Interviewer: The target is a DUF1828 domain-containing protein from Planctomycetota.

Target sequence: MSNTQTQFIRLVDDLIENVKTWAEPVGWTTKLYPKRMRASDRSIFEISALYLQKGPTRVLLDPVAYDVPGADAAVDLYLMPTYEDLASLYFRENQWMIHYSFSDDTLAESFNEPDTLSLDEKSLVRVLDSIAAHATPSV

Starting binder: MLTPRERAFLDAIRAFRRLRRRYREGDPERAAREFRRLYSRLSEEDREIFIRKMTSMYPGPAQEETREILRLVLN

Backbone model:
Amino acid sequence: MSNTQTQFIRLVDDLIENVKTWAEPVGWTTKLYPKRMRASDRSIFEISALYLQKGPTRVLLDPVAYDVPGADAAVDLYLMPTYEDLASLYFRENQWMIHYSFSDDTLAESFNEPDTLSLDEKSLVRVLDSIAAHATPSV
Amino acid sequence: MLTPRERAFLDAIRAFRRLRRRYREGDPERAAREFRRLYSRLSEEDREIFIRKMTSMYPGPAQEETREILRLVLN
């Protein structure tokens, strides 16, 4: 297992612990979900993802890339079961950042836009609440 | 601070995420044009990294959807 791969797994595990700590008090139920990813040498490795559920809304925190230009780690927040990608998390310069992208959000054009935020309890909970409000049409 | 290469790569990732969403919504055309524009700014090496990372990271239907979208947009 490479150093960048080991770092990726550790960064995601740390992210998941923070997300659980921030989201559970405001009503999200969480469950770890192991997934497989492919390393640069084509080998398969296991890494944790996280399901979050609040009422009818189910979100997957899903690691998607590591060791790419601009990010040591990249993680998406998907609305399940359709895998609609509503937010991007990325680790660079020793911190997690969160970028929230809705279909009418002009910020989808750049990570350097003003509403890319440091990831903390406030920014994460705000994004999750927006996903829940946005993603649940009346049936 | 992002270098120009890093900015271009992350912009392409964001544009592709938006394209996936618009594809699911049945109206991908503008997002596809924007993704192709940003993707074309990547070096050949970074395009190869992008395709490898985006198509190999997911199990299940997300992986197949990602491959289909890339095939349609880049061909």
């Amino acid at each position: 297992m490479s150093n960048t791969q080991t770092q990726f797994i550790r960064l995601v595990d740390d992210l998941i612990e923070n997300v659980k700590t921030w989201a559970e008090p405001v009503g999200w139920t969480t469950k770890l979900y192991p997934k497989r990813m492919r390393a640069s040498d084509r080998s398969i490795f296991e890494i944790s993802a996280l399901y979050l559920q609040k009422g009818p809304t189910r979100v997957l925190l899903d690691p998607v890339a590591y060791d790419v230009p601009g990010a040591d780690a990249a993680v998406d927040l998907y609305l399940m079961p359709t895998y609609e990608d509503l937010a991007s998390l990325y680790f660079r310069e020793n911190q997690w950042m969160i970028h929230y992208s809705f279909s009418d959000d002009t910020l989808a054009e750049s990570f350097n836009e003003p509403d890319t935020l440091s990831l903390d309890e406030k920014s994460l909970v705000r994004v999750l609440d927006s996903i829940a409000a946005h993603a649940t049409p009346s049936v | 601070m992002l270098t120009p290469r890093e900015r271009a790569f992350l912009d392409a990732i964001r544009a592709f995420r938006r394209l996936r969403r618009r594809y699911r919504e049945g109206d991908p055309e503008r997002a596809a044009r924007e993704f192709r524009r940003l993707y074309s700014r990547l070096s050949e090496e970074d395009r190869e990294i992008f395709i490898r990372k985006m198509t190999s990271m997911y199990p299940g239907p997300a992986q197949e959807e990602t491959r289909e979208i890339l095939r349609l947009v880049l061909n």

Every structure and binding effect discussed here is computed rather than measured.

What happens with the binder substitutions Phe9Leu/Arg37Lys?

Designer: The starting design has no reliable placement on the target, so neither old residue has known partners. The mutant is predicted to bind worse. It also lacks a dependable pose, leaving no contacts to explain why.

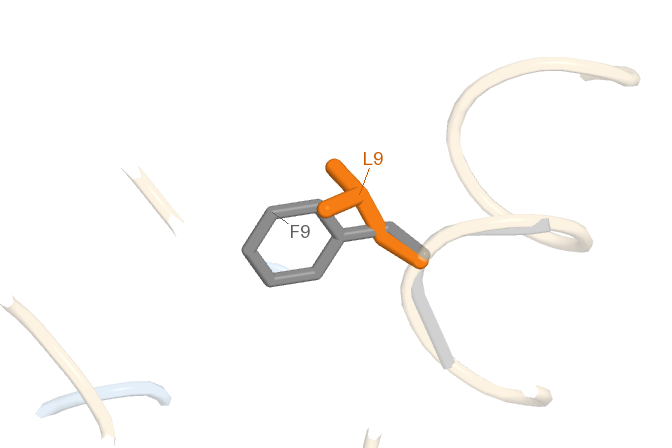
Phe9Leu, with the old binder overlaid on the new pose and no target residue near enough to draw; close-ups show old side chains gray, new ones orange and target residues blue. These views use one predicted model apiece and draw its polar contacts as dashes; the text follows the consensus of the predictions, so the two can differ.

Interviewer: What about Leu2Phe/Pro59Ala, both in loops?

Designer: Again, the old contacts are unknown. This mutant is a better predicted binder and becomes the working design. A pose emerges, with Phe2 against target Gly70 and Arg92, and Ala59 grazing target Arg38 and Ile44. The ring may add packing surface, or removing proline may free the backbone.

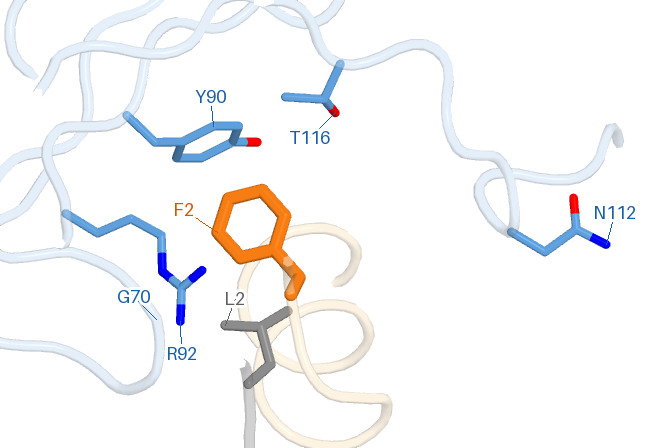
Leu2Phe with target Gly70, Tyr90 and Arg92.

Interviewer: Next is Arg17Thr/Ala62Glu. Where do those sit?

Designer: Arg17, in the first helix, rests on target Val64; Ala62, in the fourth, has no lasting contact. The pair is predicted to stabilize the complex greatly and is carried forward. Thr17 keeps Val64 and hydrogen-bonds to target Asp76, while Glu62 only brushes target Arg36. Binder Arg21 gains a salt bridge to Asp76, and binder Arg14 reaches target Leu86. The shorter threonine may let the helix settle closer, though neither substitution is isolated.

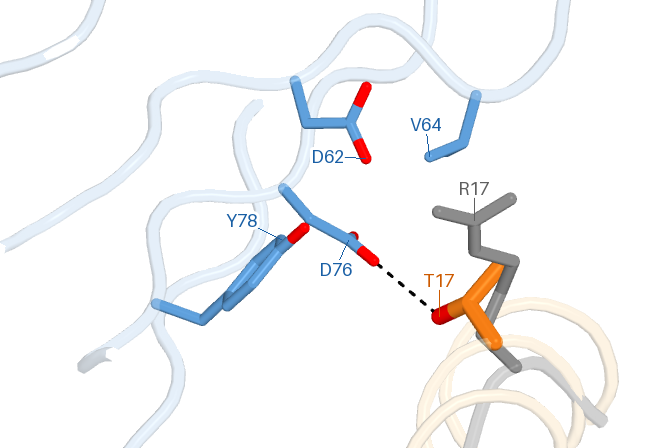
Arg17Thr with target Asp62, Val64, Asp76 and Tyr78.

Interviewer: And Asp11Ser/Arg18Asn/Arg21Glu, along the first helix?

Designer: Asp11 skims target Ser110 and Phe111, Arg18 lies on target Leu107, and Arg21 meets target Tyr78 and pairs with Asp76. Predicted binding is far worse. Ser11 loses touch, Asn18 hardly reaches target Tyr83, and Glu21 rests on that tyrosine without a salt bridge. A negative charge probably suits this acidic patch poorly.

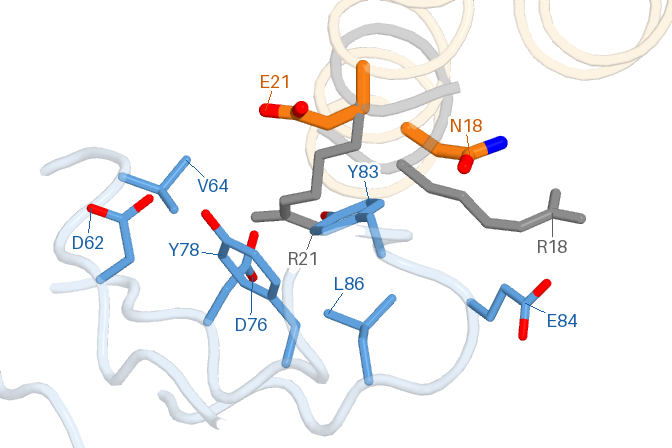
Arg21Glu and Arg18Asn with target Asp62, Asp76, Tyr78 and Tyr83.

Interviewer: How does Glu34Thr/Met57Gln fare?

Designer: Glu34, in the second helix, has no steady partner. Met57, in a loop, nestles against target Met37, Ala65 and Tyr66, and its backbone bonds to that of target Arg38. The mutant is a much poorer predicted binder. Thr34 gains a hydrogen bond to target Glu109, but Gln57 keeps only Ala65 and the backbone bond. A polar amide likely replaces methionine badly in these hydrophobic surroundings.

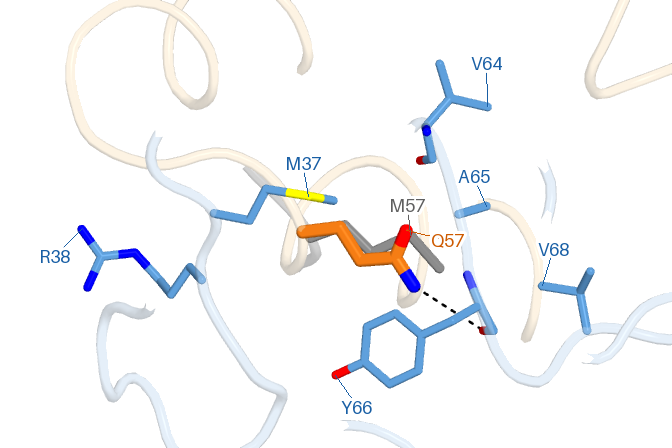
Met57Gln with target Met37, Arg38, Ala65 and Tyr66.

Interviewer: What does Ala8Leu/Ser56Gly/Tyr58Ser do?

Designer: Ala8 has no regular contact, and Ser56 grazes target Arg38 and Ala39. Tyr58 lies on target Met37 and hydrogen-bonds to Arg38 and the target's Val64 backbone. The combination is predicted to destabilize the complex. Leu8 finds no partner, while Gly56 and Ser58 just brush Arg38. Losing the tyrosine's ring and bonds is the likeliest cost.

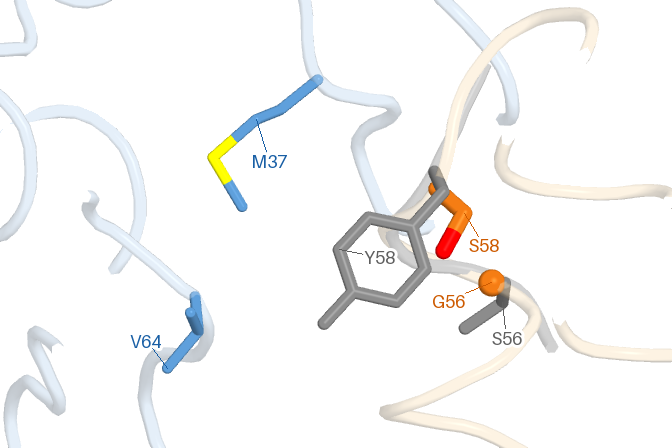
Tyr58Ser and Ser56Gly with target Met37 and Val64.

Interviewer: And Leu10Val/Arg30Phe?

Designer: Leu10, in the first helix, sits against target Gly70 and Tyr90; Arg30, in the second, forms a salt bridge with target Asp105. This one is predicted to bind far worse. The pose shifts, Val10 scarcely reaches target Pro69 and Tyr90, and Phe30 has no stable partner. Valine may be too short here, though the lost charge could also matter.

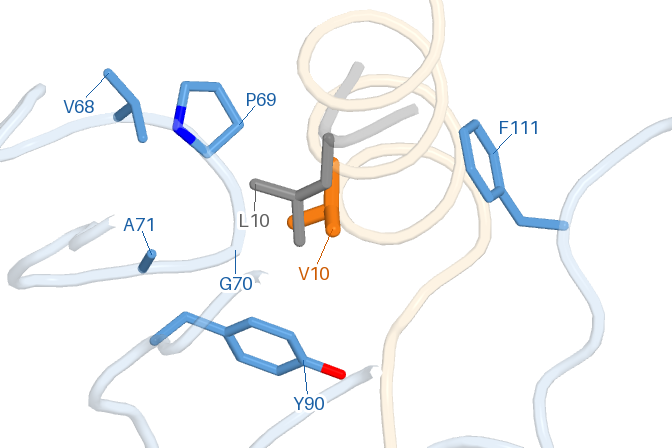
Leu10Val with target Pro69, Gly70 and Tyr90.

Interviewer: Suppose Arg30Phe comes in another combination, Arg18Lys/Arg30Phe/Glu34Met?

Designer: Beforehand, Arg18 touches target Leu107, Arg30 pairs with target Asp105, and Glu34 is free. Predicted binding is about the same, so the working design stays. Lys18, Phe30 and Met34 rest on target Leu86, Thr106 and Glu109, respectively, perhaps offsetting lost contacts that include binder Arg21's bridge to target Asp76. Phe30 can thus be tolerated, which points toward Leu10Val in the previous mutant.

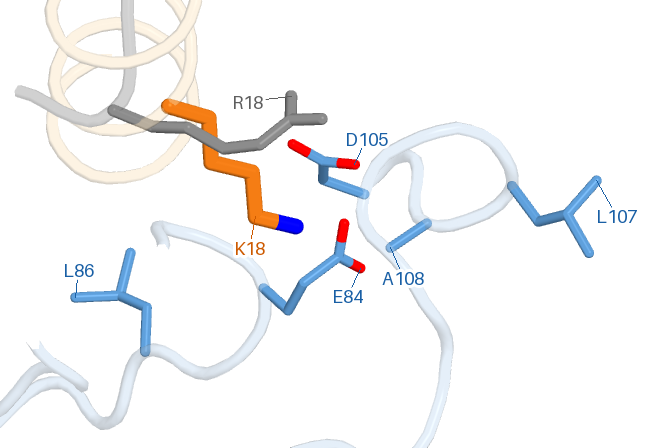
Arg18Lys with target Glu84, Leu86 and Leu107.

Interviewer: What comes of Arg22Gly/Arg41Lys/Glu62Thr?

Designer: Arg22, in the first helix, bonds to the target's Thr82 backbone and pairs with its Glu84. Arg41 has no steady contact, and Glu62 skims target Arg36. The mutant is predicted to destabilize the complex severely. Gly22 only grazes target Tyr83, and Lys41 and Thr62 hold nothing. Losing arginine's polar links probably matters most, and glycine may also loosen the helix.

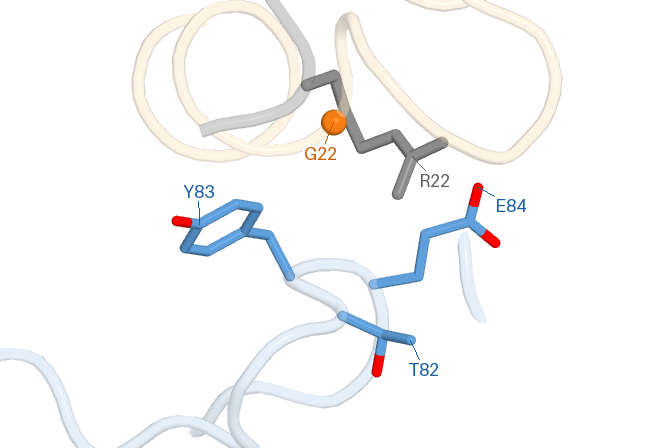
Arg22Gly with target Thr82, Tyr83 and Glu84.

Interviewer: And Arg22Pro/Glu34Arg/Met57Tyr?

Designer: Arg22 holds target Thr82 and Glu84, Glu34 is unengaged, and Met57 lies among target Met37, Ala65 and Tyr66. The result is a far poorer predicted binder. Arg34 and Tyr57 gain hydrogen bonds to the target's backbone at Ala108 and Tyr66, respectively. However, Pro22 merely leans on target Tyr83, and binder Tyr58 loses target Met37 and its Val64 bond. Proline may distort the helix while the bulkier Tyr57 displaces its neighbor.

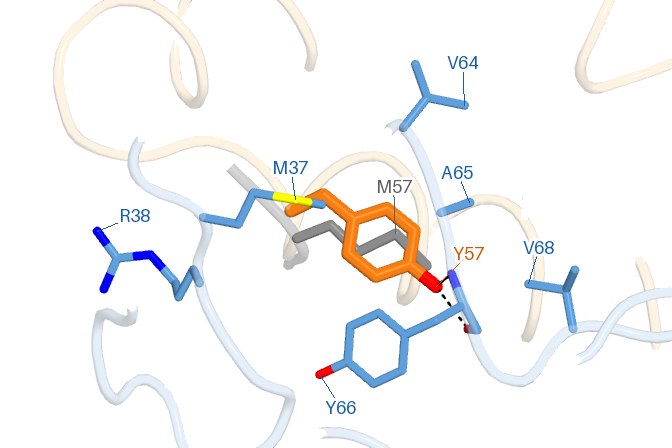
Met57Tyr with target Met37, Val64, Ala65 and Tyr66.

Interviewer: How about Ile13Leu/Glu25Gln/Glu44Pro?

Designer: In the first helix, Ile13 contacts target Val68 and Glu25 brushes target Pro81. Glu44, in the third, has no lasting partner. This mutant is predicted to bind better and becomes the working design. Leu13 now meets target Ala65, Gln25 lies on target Tyr83, and Pro44 remains unengaged. Binder Arg21 adds a salt bridge to target Asp62. Leucine's shape may fit more snugly, and less negative charge may suit the acidic patch, but their shares cannot be separated.

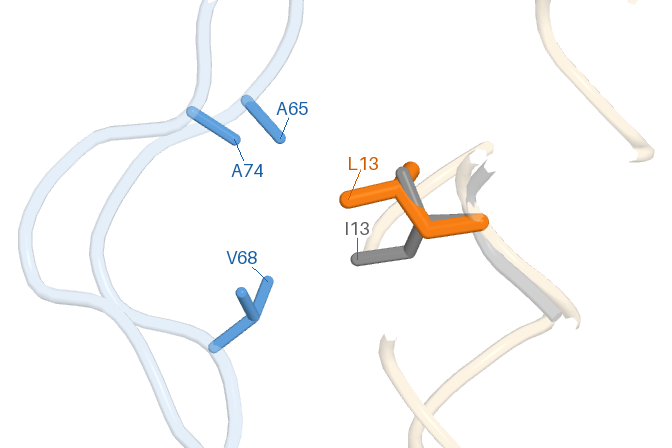
Ile13Leu with target Ala65, Val68 and Ala74.

Interviewer: What happens with Phe2Trp/Tyr58Ser/Ala59Val?

Designer: Phe2 rests on target Arg92 and Phe111. Tyr58 covers target Met37 and Val64, and Ala59 lightly touches target Arg36 through Arg38, plus Ile44. The mutant is a poorer predicted binder. Trp2 spreads onto target Gly70, Tyr90, Met97 and Thr116, and Val59 presses more firmly on the same partners, but Ser58 only skims Arg38. The added packing apparently does not make up for the missing tyrosine.

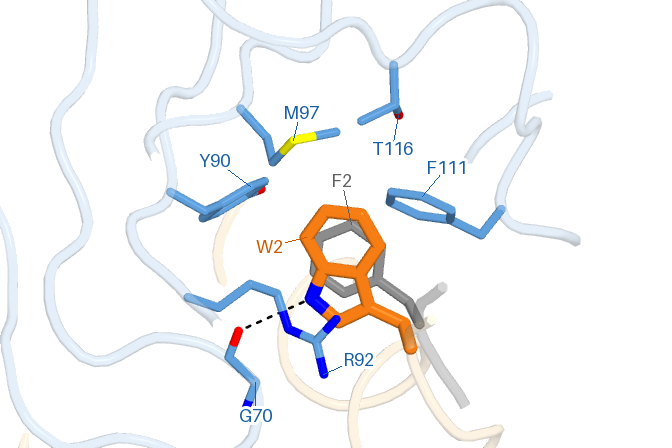
Phe2Trp with target Gly70, Tyr90, Arg92, Met97 and Phe111.

Interviewer: And Ile49Leu/Tyr58Ser/Gln63Glu?

Designer: Ile49 grazes target Pro69, Gln63 grazes target Arg38, and Tyr58 again covers target Met37 and Val64. These substitutions are predicted to destabilize the complex. Leu49 settles onto Pro69 and Glu63 forms a salt bridge with Arg38, while Ser58 retains only its backbone bond to Arg38. Tyr58Ser recurring with different companions strengthens the inference that the tyrosine side chain matters.

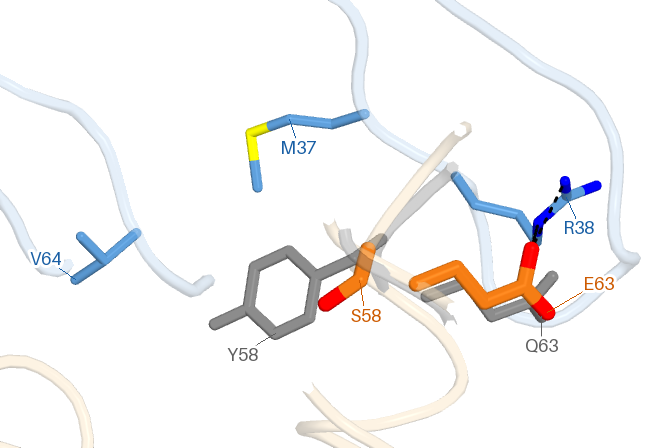
Tyr58Ser and Gln63Glu with target Met37, Arg38 and Val64.

Interviewer: What does Leu10Arg/Lys53Arg change?

Designer: Leu10 sits against target Gly70 and Tyr90. Lys53, in the third helix, lies on target Val68 and bonds to the target's backbone at Tyr66 and Asp67. Predicted binding is much worse. The pose shifts: Arg10 contacts Tyr90 and target His99, Arg53 keeps only the Tyr66 bond, and binder Arg21 and Arg22 lose their bridges to target Asp76 and Glu84. Either arginine may be too bulky for its site.

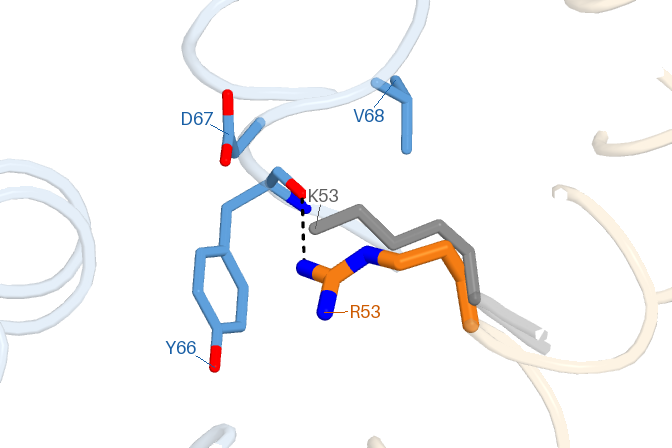
Lys53Arg with target Tyr66, Asp67 and Val68.

Interviewer: And Arg21Tyr/Ser56Val?

Designer: Arg21 bridges target Asp62 and Asp76, bonds to target Tyr78, and lies against it and Tyr83. Ser56 skims target Arg38 and Ala39. This is a far poorer predicted binder. Val56 meets Arg38, and Tyr21 keeps the aromatic packing but loses the polar links. Together with the Arg21Glu mutant, this suggests the site needs positive charge.

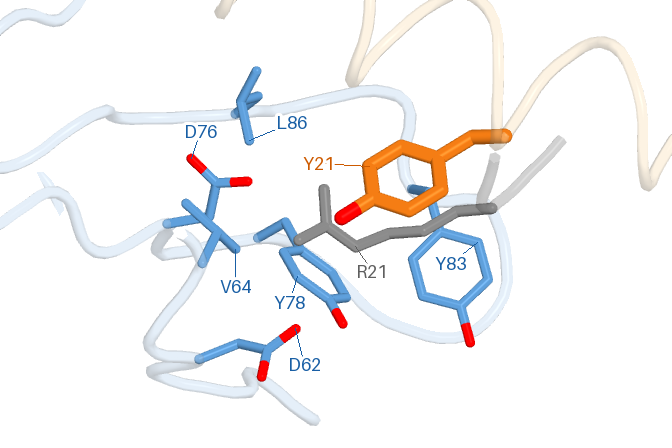
Arg21Tyr with target Asp62, Asp76, Tyr78 and Tyr83.

Interviewer: How does Glu6His/Ala59Trp turn out?

Designer: Glu6, in the first helix, touches target Gly70 and pairs with target Arg92. Ala59 brushes the target strand around Arg38. The mutant is predicted to bind worse. His6 adds target Pro69 but trades the salt bridge for a hydrogen bond. Trp59 lies on target Arg36, Arg38 and Ile44, while binder Tyr58 loses target Met37. Lost charge pairing or a crowded loop could be responsible.

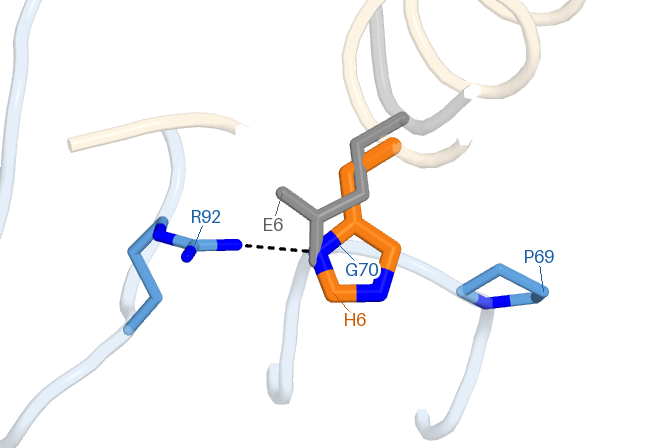
Glu6His with target Pro69, Gly70 and Arg92.

Interviewer: What about Phe9Tyr/Tyr58Glu?

Designer: Phe9 rests on target Val68 and Pro69, and Tyr58 on target Met37 and Val64. The pair is predicted to destabilize the complex. Tyr9 preserves its contacts, whereas Glu58 keeps only the backbone bond to target Arg38. Like serine, glutamate seems unable to stand in for the ring.

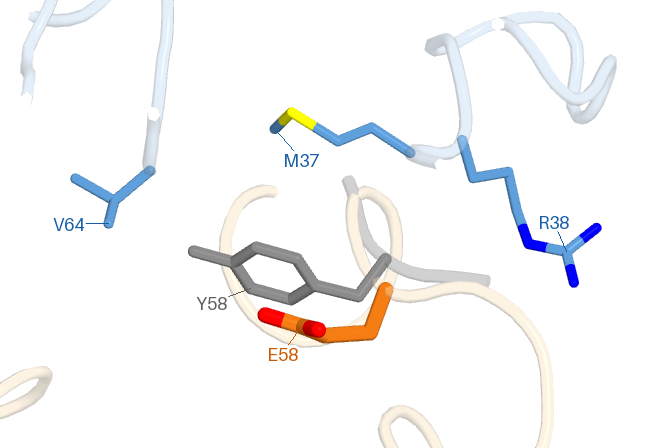
Tyr58Glu with target Met37, Arg38 and Val64.

Interviewer: And Met57Asn/Tyr58Arg/Ala59Pro?

Designer: This loop lies across target Met37, Arg38 and Val64 through Tyr66, with Ala59 touching only lightly. The mutant is predicted to bind far worse. The pose shifts, Asn57 trades target Ala65 and Tyr66 for Met37, Arg58 sits near the like-charged target Lys35, and Pro59 contacts target Arg36. Lost hydrophobic packing and repulsion plausibly combine.

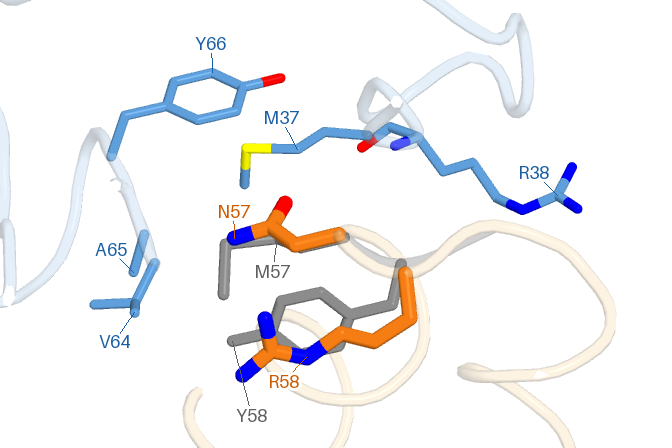
Met57Asn and Tyr58Arg with target Met37, Arg38, Val64, Ala65 and Tyr66.

Interviewer: Which design comes out best overall?

Designer: The working design carrying Leu2Phe/Ile13Leu/Arg17Thr/Glu25Gln/Glu44Pro/Pro59Ala/Ala62Glu. It is a far better predicted binder than the start, and its modelled interface is confident.

Final binder: MFTPRERAFLDALRAFTRLRRRYRQGDPERAAREFRRLYSRLSPEDREIFIRKMTSMYAGPEQEETREILRLVLN

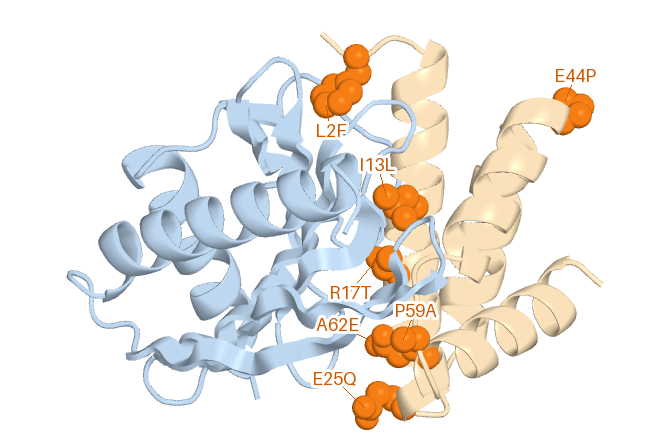
The whole final complex, with the target pale blue, the binder pale orange and side chains that differ from the start as orange spheres.

Interviewer: What does this target want from a binder?

Designer: The predictions favor a first helix that runs from hydrophobic packing to charge pairing. Phe9, Leu10 and Leu13 cover target Ala65, Val68 through Gly70, and Tyr90, with Phe2 and the acidic Glu6 meeting target Arg92. Further along, the small, polar Thr17 reaches target Val64 and Asp76, and Arg21 and Arg22 supply positive charge for target Asp62, Asp76 and Glu84.

They also favor Lys53 against the target's backbone at Tyr66 and Asp67, then a loop with flexible, hydrophobic Met57, aromatic Tyr58 and small Ala59 around target Met37, Arg38 and Val64 through Tyr66.

Since the substitutions come in groups, individual preferences remain inferences. The predictions argue against removing the charge at binder positions 21 or 22, shortening or charging Leu10, and replacing Met57 or Tyr58 with polar side chains. Extra contacts elsewhere do not rescue mutants that give these up.